# A Two-Helix Binder for a Fusibacter Sigma Subunit

The target is the RNA polymerase subunit sigma from Fusibacter, possibly one domain of it.

Target sequence: MGYDKKKGTTEAIITELSDAKSDQGARNAMIQRYMPFIVKCVSDFTGRYVSIGDSDELSVGLMAFNEAIDRYDIQKGLFLPYAKLVITSRLKTQMAKQNTDASPMEIQDLDHLQSDDILNKFQQENVLEDEIAVWKDELLKFRITFKDLLEKTPKHKDSRERTIKIAKQVSAHKPIVSVMFDKYRLPIQRIHVELKASVKVLEKNRMFITSVIIIFVKELGAIKRWIMRDGHK

Starting binder: MSREELKRLEERLREKFFAEAEEEFEEILEEAEESGDEDYEELEEILIELFDAAEEEVKAIGKFFKLMMGGDDD

Backbone model:
Amino acid sequence: MGYDKKKGTTEAIITELSDAKSDQGARNAMIQRYMPFIVKCVSDFTGRYVSIGDSDELSVGLMAFNEAIDRYDIQKGLFLPYAKLVITSRLKTQMAKQNTDASPMEIQDLDHLQSDDILNKFQQENVLEDEIAVWKDELLKFRITFKDLLEKTPKHKDSRERTIKIAKQVSAHKPIVSVMFDKYRLPIQRIHVELKASVKVLEKNRMFITSVIIIFVKELGAIKRWIMRDGHK
Amino acid sequence: MSREELKRLEERLREKFFAEAEEEFEEILEEAEESGDEDYEELEEILIELFDAAEEEVKAIGKFFKLMMGGDDD
Repeated sequence: MGYDKKKGTTEAIITELSDAKSDQGARNAMIQRYMPFIVKCVSDFTGRYVSIGDSDELSVGLMAFNEAIDRYDIQKGLFLPYAKLVITSRLKTQMAKQNTDASPMEIQDLDHLQSDDILNKFQQENVLEDEIAVWKDELLKFRITFKDLLEKTPKHKDSRERTIKIAKQVSAHKPIVSVMFDKYRLPIQRIHVELKASVKVLEKNRMFITSVIIIFVKELGAIKRWIMRDGHK
Repeated sequence: MSREELKRLEERLREKFFAEAEEEFEEILEEAEESGDEDYEELEEILIELFDAAEEEVKAIGKFFKLMMGGDDD
């Protein structure tokens, strides 16, 4: 057995990487030599055999391997396991981009439309996405994930409406909001005493109430419009 | 919100959350390499878990909006 493949890169591959970083010919030669490895990584990701000439995924794998050459040094451990991690990560993000880029309509393709309403709707969808990112960041400060939120959202409409009303009342009460956002906890006893909300309701719906308070306090109007439609009259 | 609008939102959120998962993984990889304690099988598991968690978040947001708009069986 030569050098332990699990612990380090052989001396030959270190030299090959050094040459590839500084010389385009050596880089191309290295990519060609490791093409079977790149194809293997991409094929493992897609769950099917990938031929060299016909895959966007292979192109992503090639670009990722090239990036791995530039970023690798001996401090990062084994090169091929490292390169596999980079390839896999880029493939996952590329799949998400391909779904987004496959949208059949672009704003500049809205020729002959009589209304700015379609353009305004696209802009509103972008605002909603940005607001969801803000909402996610705030929820994490309270240790709430979206999975937690979905699980803890009241299933019955009347329960949801009652808890939304509580959240709205809390969001308008500046002293309570100040304490809540200082400690990132729902101050249940203070809300009970000052707003006369049931402790049992507050404890049962802690995560949902917190999530809605964030929507009001951070002025997430696009989210608020979607959750406060006809079902919350 | 139509089913089409929700699908587009989920796809955009997936792109954003997967990019964030990739950034988080890069930080974890750098910390492991600086400590000299690289376990690539463990790192691969972490990579998978981060992207799976991001996908679950996208799905949870979509289901949340569907629930809040009364879109189940109304």

Structures and outcomes alike are computed: with no laboratory measurement, each effect is called from how a structure prediction model scores the interface.

## Around the turn between the helices

Problem: In the starting design, E33 near the end of helix 1 touches the target's K76, and E57 in helix 2 forms a salt bridge with the target's K136. What does E33Q + E57D do?

Solution: The mutant is predicted to be advantageous, and both edits are carried forward. Q33 still meets K76 and adds Y82. D57 keeps the salt bridge and also touches F146. Both acids carry the same charge, which probably explains why the bridge survives; the gain can't be assigned to either edit.

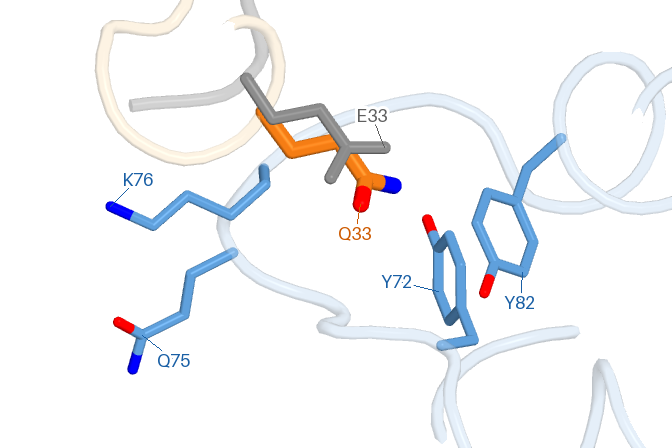
Close-up of E33Q with target residues Y72, Q75, K76 and Y82; the old side chain is gray, the new one orange and the target blue. Throughout, dashed lines are the polar contacts of just the one model drawn; the discussion ignores those that don't recur across predictions.

Problem: M1 at the chain's start touches the target's W226. In helix 2, Y40 lies against P81, Y82 and L85, I61 against W135 and F146, and F64 against W135, L149, T153, F208 and I227. What follows from M1Y + Y40T + I61L + F64A?

Solution: This mutant scores far below the best design so far, which stays unchanged. The pose shifts. A64 reaches only L150, T40 only P81, and Y1 meets R229 instead of W226, while L61 touches I132 and F146. Losing two large aromatic side chains at once is a likely cause, though the edits aren't separated.

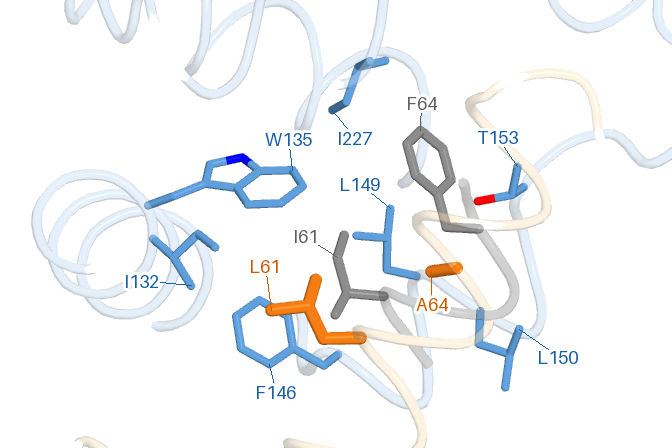
Close-up of F64A and I61L with target residues I132, W135, F146, L149, L150, T153 and I227.

Problem: On helix 1, R12 hydrogen-bonds to the target's N126 and pairs with E129, F18 touches A96, and E26 forms salt bridges with R71 and R90. Y40 again sits by P81, Y82 and L85. How does R12H + F18L + E26Q + Y40N fare?

Solution: The mutant is expected to be a weaker binder, and none of it is kept. H12 touches only E125, L18 and Q26 hold no steady contact, and N40 just grazes L78 in a shifted pose. Neutral Q26 cannot form a salt bridge with the arginines, which may be part of the loss.

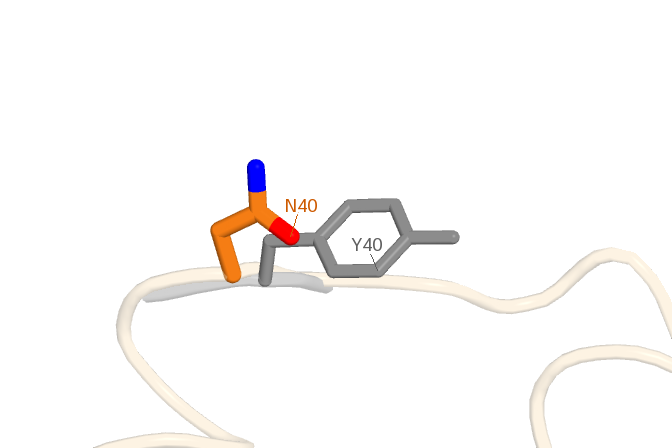
Close-up of Y40N, the old binder laid onto the new pose, with no target residue close enough to be drawn.

Problem: R12 and Y40 are edited again, now with E34, whose backbone hydrogen-bonds to the target's K76. What does R12Y + E34Y + Y40T do?

Solution: It is predicted to be strongly damaging, so the best design so far stands. Y12 gains contacts with F122, E125 and E129, including a hydrogen bond to E125, but gives up the positive charge that paired with E129. Y34 and T40 have no steady contact, and the pose moves. The lost charge and lost aromatic ring at 40 are both plausible causes.

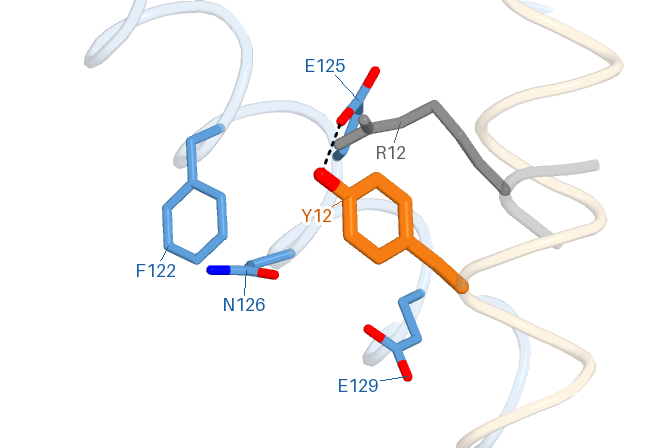
Close-up of R12Y with target residues F122, E125, N126 and E129.

Problem: E34's backbone bonds to K76, while E38, in the turn, only brushes the target's K76 and G77. What happens with E34K + E38L?

Solution: The mutant is tolerated, scoring about level, and the best design so far is retained. L38 settles against K76, while K34 has no steady contact. The side chain of E34 had no listed contact of its own, so there was perhaps little to lose by changing it.

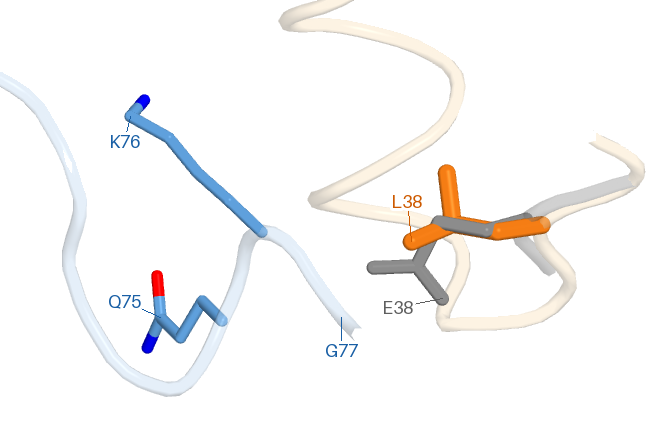
Close-up of E38L with target residues Q75, K76 and G77.

## Along the faces of both helices

Problem: F18 in helix 1 touches the target's A96. In helix 2, L47 touches T88 and S89, and A60 touches F146. What does F18Y + L47Q + A60S change?

Solution: The modelled interaction gets stronger, and all three edits join the best design so far. Y18 now reaches K92, M95 and A96. Q47's side chain hydrogen-bonds to S89 and to the backbone of L85, and S60 adds K147 to F146. A polar side chain at 47 seems to suit these polar partners, though the edits were not tested apart.

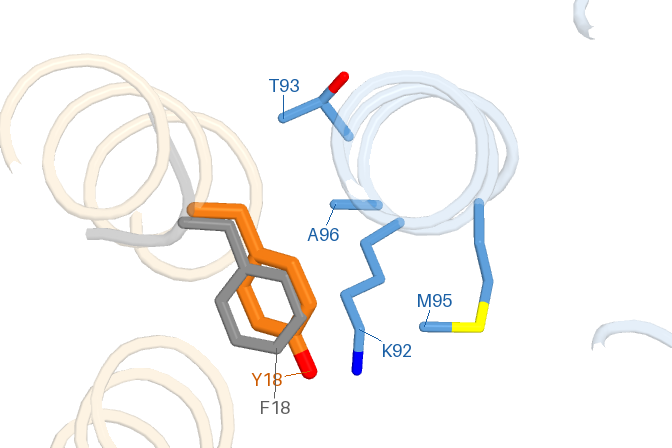
Close-up of F18Y with target residues K92, T93, M95 and A96.

Problem: E5 in helix 1 sits near the like-charged E125 of the target, and L9 touches L128, E129 and I132. In helix 2, E44 pairs with K84 and touches L85, while S60 meets F146 and K147. Does E5R + L9H + E44P + S60D help?

Solution: No, the mutant scores below the best design so far and is dropped. R5 barely reaches W226, P44 touches nothing steadily, and D60 keeps its old neighbors. H9 bonds to E129 and touches E125, L128 and W226, but loses I132. Proline tends to disrupt a helix, which may contribute to the shifted pose.

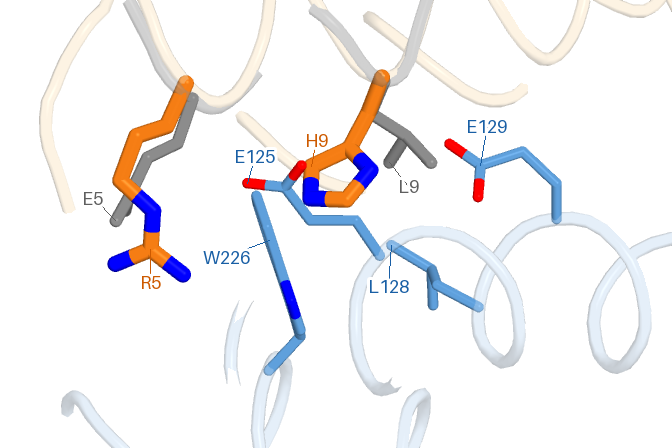
Close-up of L9H and E5R, the old binder laid onto the new pose, with target residues E125, L128, E129 and W226.

Problem: Four neighbors on helix 1 change. L13 touches the target's E129 and I132, F17 touches K136 and F146, Y18 touches K92, M95 and A96, and E20 forms a salt bridge with K136. What does L13Q + F17Q + Y18M + E20Y do?

Solution: The mutant is predicted to be damaging, and the previous best remains. Q13 keeps only I132, Q17 hydrogen-bonds to K136 but leaves F146, M18 meets T93 and A96, and Y20 hardly touches A133. Greasy contact and a charge pair are both lost, a reasonable but unseparated explanation.

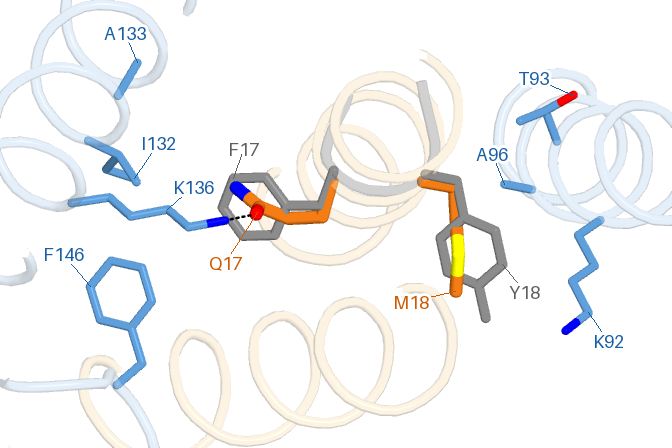
Close-up of Y18M and F17Q with target residues K92, T93, A96, I132, A133, K136 and F146.

Problem: Further along helix 1, E22 forms a salt bridge with the target's R90 and touches T93, and L29 touches Y82. How does E22D + L29W compare?

Solution: Its score is essentially unchanged, and the best design so far keeps its place. D22 holds the bridge to R90 and gains a hydrogen bond to S89, while W29 still touches Y82. Retaining the acid's charge probably helps explain the tolerance.

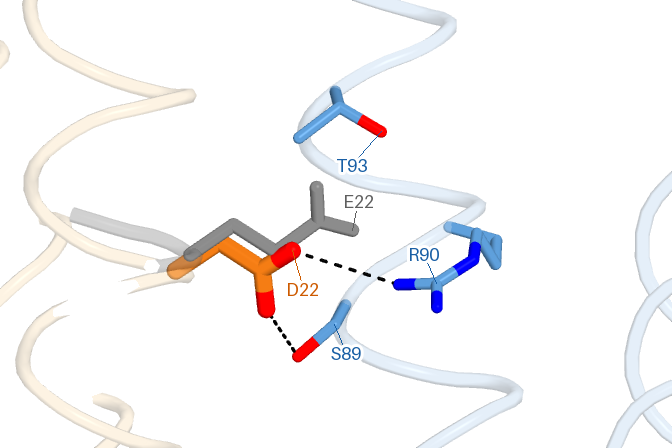
Close-up of E22D with target residues S89, R90 and T93.

Problem: In helix 2, D57 touches the target's F146, near K136, and M69 touches W226 close to the chain's end. What is the effect of D57L + M69L?

Solution: The modelled interaction gets much weaker, so neither edit is kept. Yet L57 touches both K136 and F146, and L69 still meets W226. Removing a negative charge beside K136 may hurt, but the contacts don't account for so large a drop.

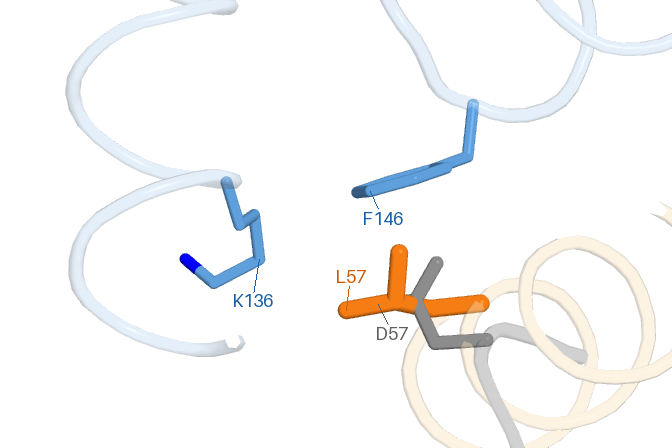
Close-up of D57L with target residues K136 and F146.

Problem: On helix 1, E15 touches the target's K97 and T100, with a hydrogen bond to T100; K16 touches E129 and A133; E26 pairs with R71 and R90. G71, in the tail, touches nothing steadily. What does E15V + K16R + E26D + G71W bring?

Solution: The mutant is expected to be a stronger binder, and all four edits are carried forward. R16 keeps its neighbors and forms salt bridges with E129 and D130. D26 keeps both arginine partners, V15 keeps only K97, and W71 still has no steady contact. The new charge pairs at 16 are a likely contributor, not a proven one.

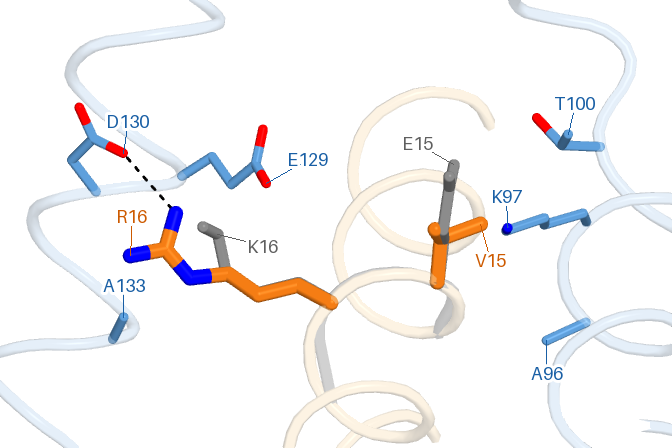
Close-up of K16R and E15V with target residues A96, K97, T100, E129, D130 and A133.

## The first helix and its neighbors

Problem: E5 now forms a salt bridge with the target's K121, despite E125 nearby. E11 touches T100 and its side chain bonds to the backbone of D101; R14 touches A96; F17 touches K136 and F146. What does E5I + E11T + R14H + F17I do?

Solution: It scores far below the best design so far, which is unchanged. The pose shifts: T11 now meets the target's R33 and Y34, H14 meets L80, I5 meets W226, and I17 scarcely reaches K136. Isoleucine at 5 cannot replace the charge facing K121, one probable loss among several.

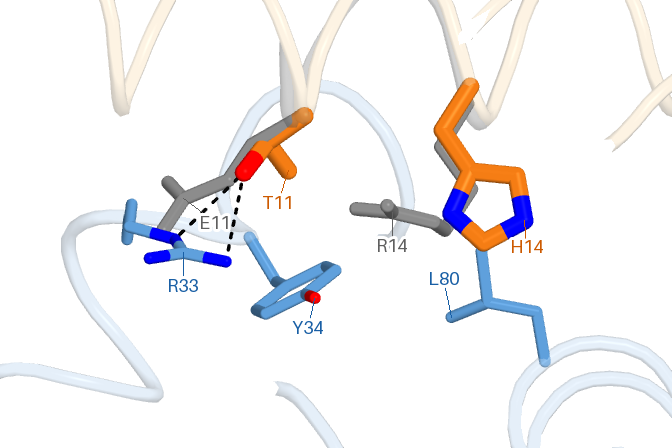
Close-up of E11T and R14H, the old binder laid onto the new pose, with target residues R33, Y34 and L80.

Problem: R14 and F17 are edited again, with the same contacts as before, alongside E44 in helix 2, which touches the target's L85. How does R14L + F17L + E44R score?

Solution: Below the best design so far, so it goes no further. L14 grazes L80, L17 grazes K136, and R44 lands against the target's R48 and Y49 in a shifted pose. Two positive charges near each other, R44 and R48, are probably unfavorable.

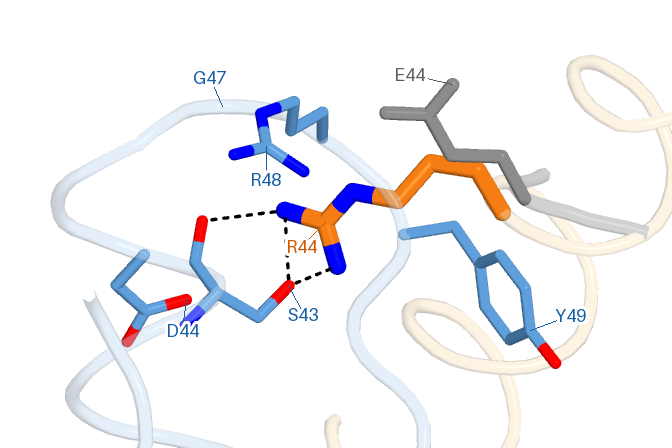
Close-up of E44R, the old binder laid onto the new pose, with target residues S43, D44, G47, R48 and Y49.

Problem: E5 pairs with K121, and L9 touches L128, E129 and I132. In helix 2, E56 touches the target's K147, and M68 touches R160 and I227. What does E5A + L9K + E56T + M68V do?

Solution: The mutant is predicted to be damaging and is set aside. A5 has no steady contact, K9 loses I132, and V68 only skims R160, while T56 still meets K147. Alanine has no charge to offer K121, and lysine suits greasy I132 poorly; either could matter.

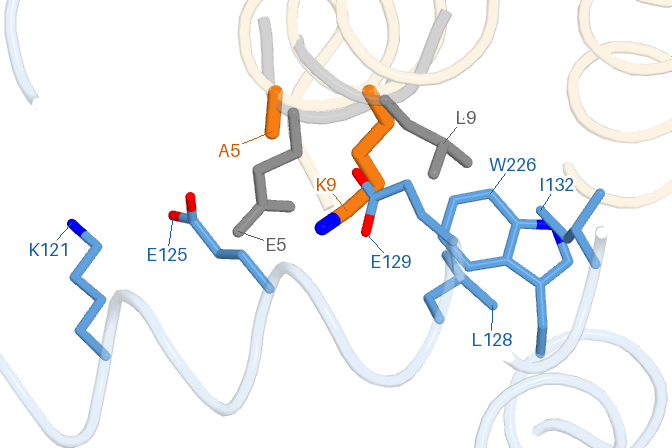
Close-up of L9K and E5A with target residues K121, E125, L128, E129, I132 and W226.

Problem: L9 has the contacts just described, R14 touches A96, and F25 touches L85. Y40 lies against L78, P81, Y82 and L85, its side chain bonding to the backbone of L78. What comes of L9A + R14Q + F25H + Y40N?

Solution: A weaker binder is expected, and the best design so far holds. A9 barely touches L128, the other three new residues find no steady contact, and the pose shifts. Smaller or more polar side chains probably give up too much hydrophobic contact here.

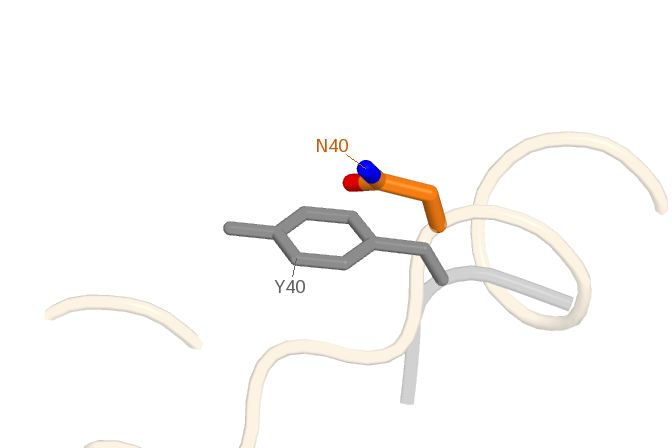
Close-up of Y40N, the old binder laid onto the new pose, with no target residue close enough to be drawn.

## The tail and the edges

Problem: E30 in helix 1 has no steady contact, and M69 only brushes the target's W226. What does E30D + M69Q do?

Solution: The score stays about level, and the edits are not carried forward. D30 forms a salt bridge with R71, and Q69's side chain bonds to the backbone of W226. The contacts alone don't show why these additions bring no gain.

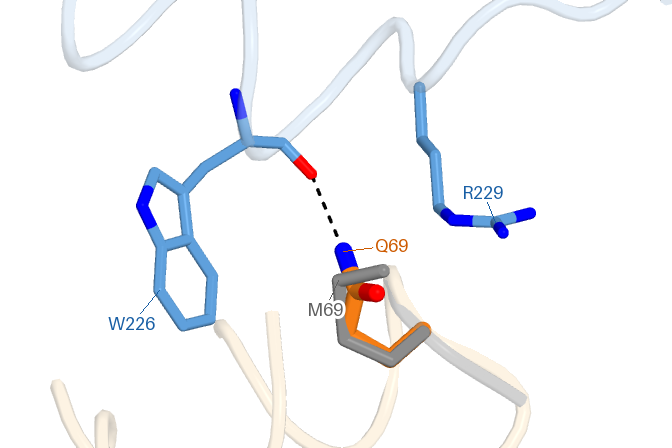
Close-up of M69Q with target residues W226 and R229.

Problem: M69Q returns, now with M1, which touches W226, and E38, which brushes K76 and G77. Is M1P + E38F + M69Q any different?

Solution: It too is tolerated, with no clear change, and the best design so far stays. P1 keeps W226, F38 touches K76, G77 and Y82, and Q69 bonds to R229 and the backbone of W226. Some contacts of R12, R16 and Q33 disappear, perhaps offsetting the additions.

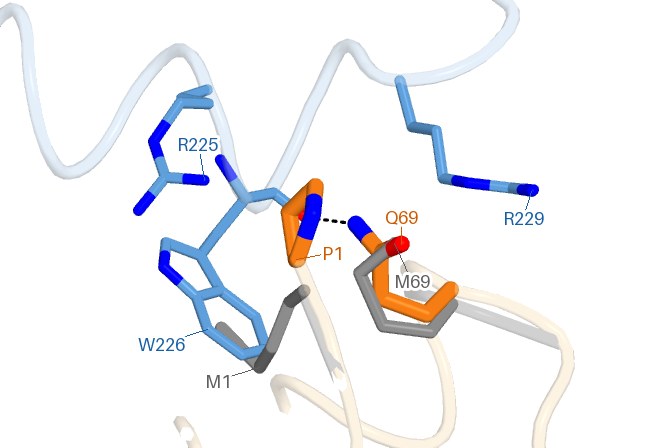
Close-up of M69Q and M1P with target residues R225, W226 and R229.

The best design overall is the E15V + K16R + E26D + G71W mutant, which also carries E33Q, E57D, F18Y, L47Q and A60S. It is predicted to bind far better than the start.

Final binder: MSREELKRLEERLRVRFYAEAEEEFDEILEEAQESGDEDYEELEEIQIELFDAAEEDVKSIGKFFKLMMGWDDD

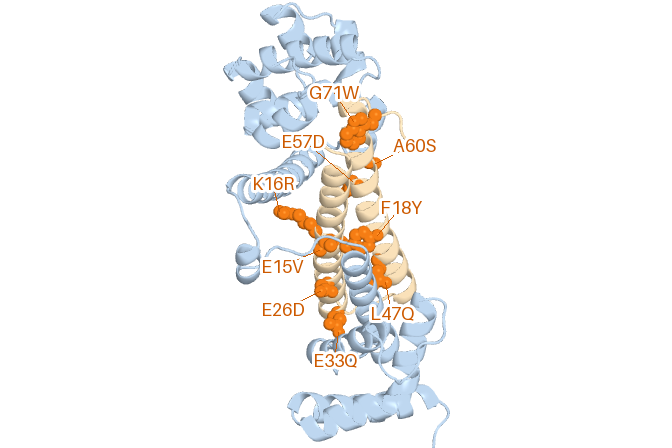
The whole final complex, target pale blue and binder pale orange, with side chains that differ from the start as orange spheres.

## What this target wants from a binder

The predictions favor greasy side chains at 9, 13 and 17, facing L128, I132 and F146, and aromatic Y40 beside P81, Y82 and L85. Every mutant that replaces L9, F17 or Y40 scores lower, but always with other edits. F64, among W135, L149 and I227, looks similar on thinner evidence.

Charge should match the target's. Acids suit 5, 20, 22, 26 and 57, near K121, K136, R90 and R71; aspartate is tolerated at 22 and appears in improved mutants at 26 and 57. Arginine suits 12 and 16, near E129. R14 also seems worth keeping, though its contact with A96 doesn't explain why.

Glutamine at 33 and 47 and serine at 60 belong to improved mutants. Positions 38 and 69 have some freedom, although M69L appears in a much weaker mutant. The predictions advise against proline or arginine at 44, small or polar replacements at 9 and 40, and loss of the acid at 5 or 57. Since edits came in groups, these are leanings, not isolated effects.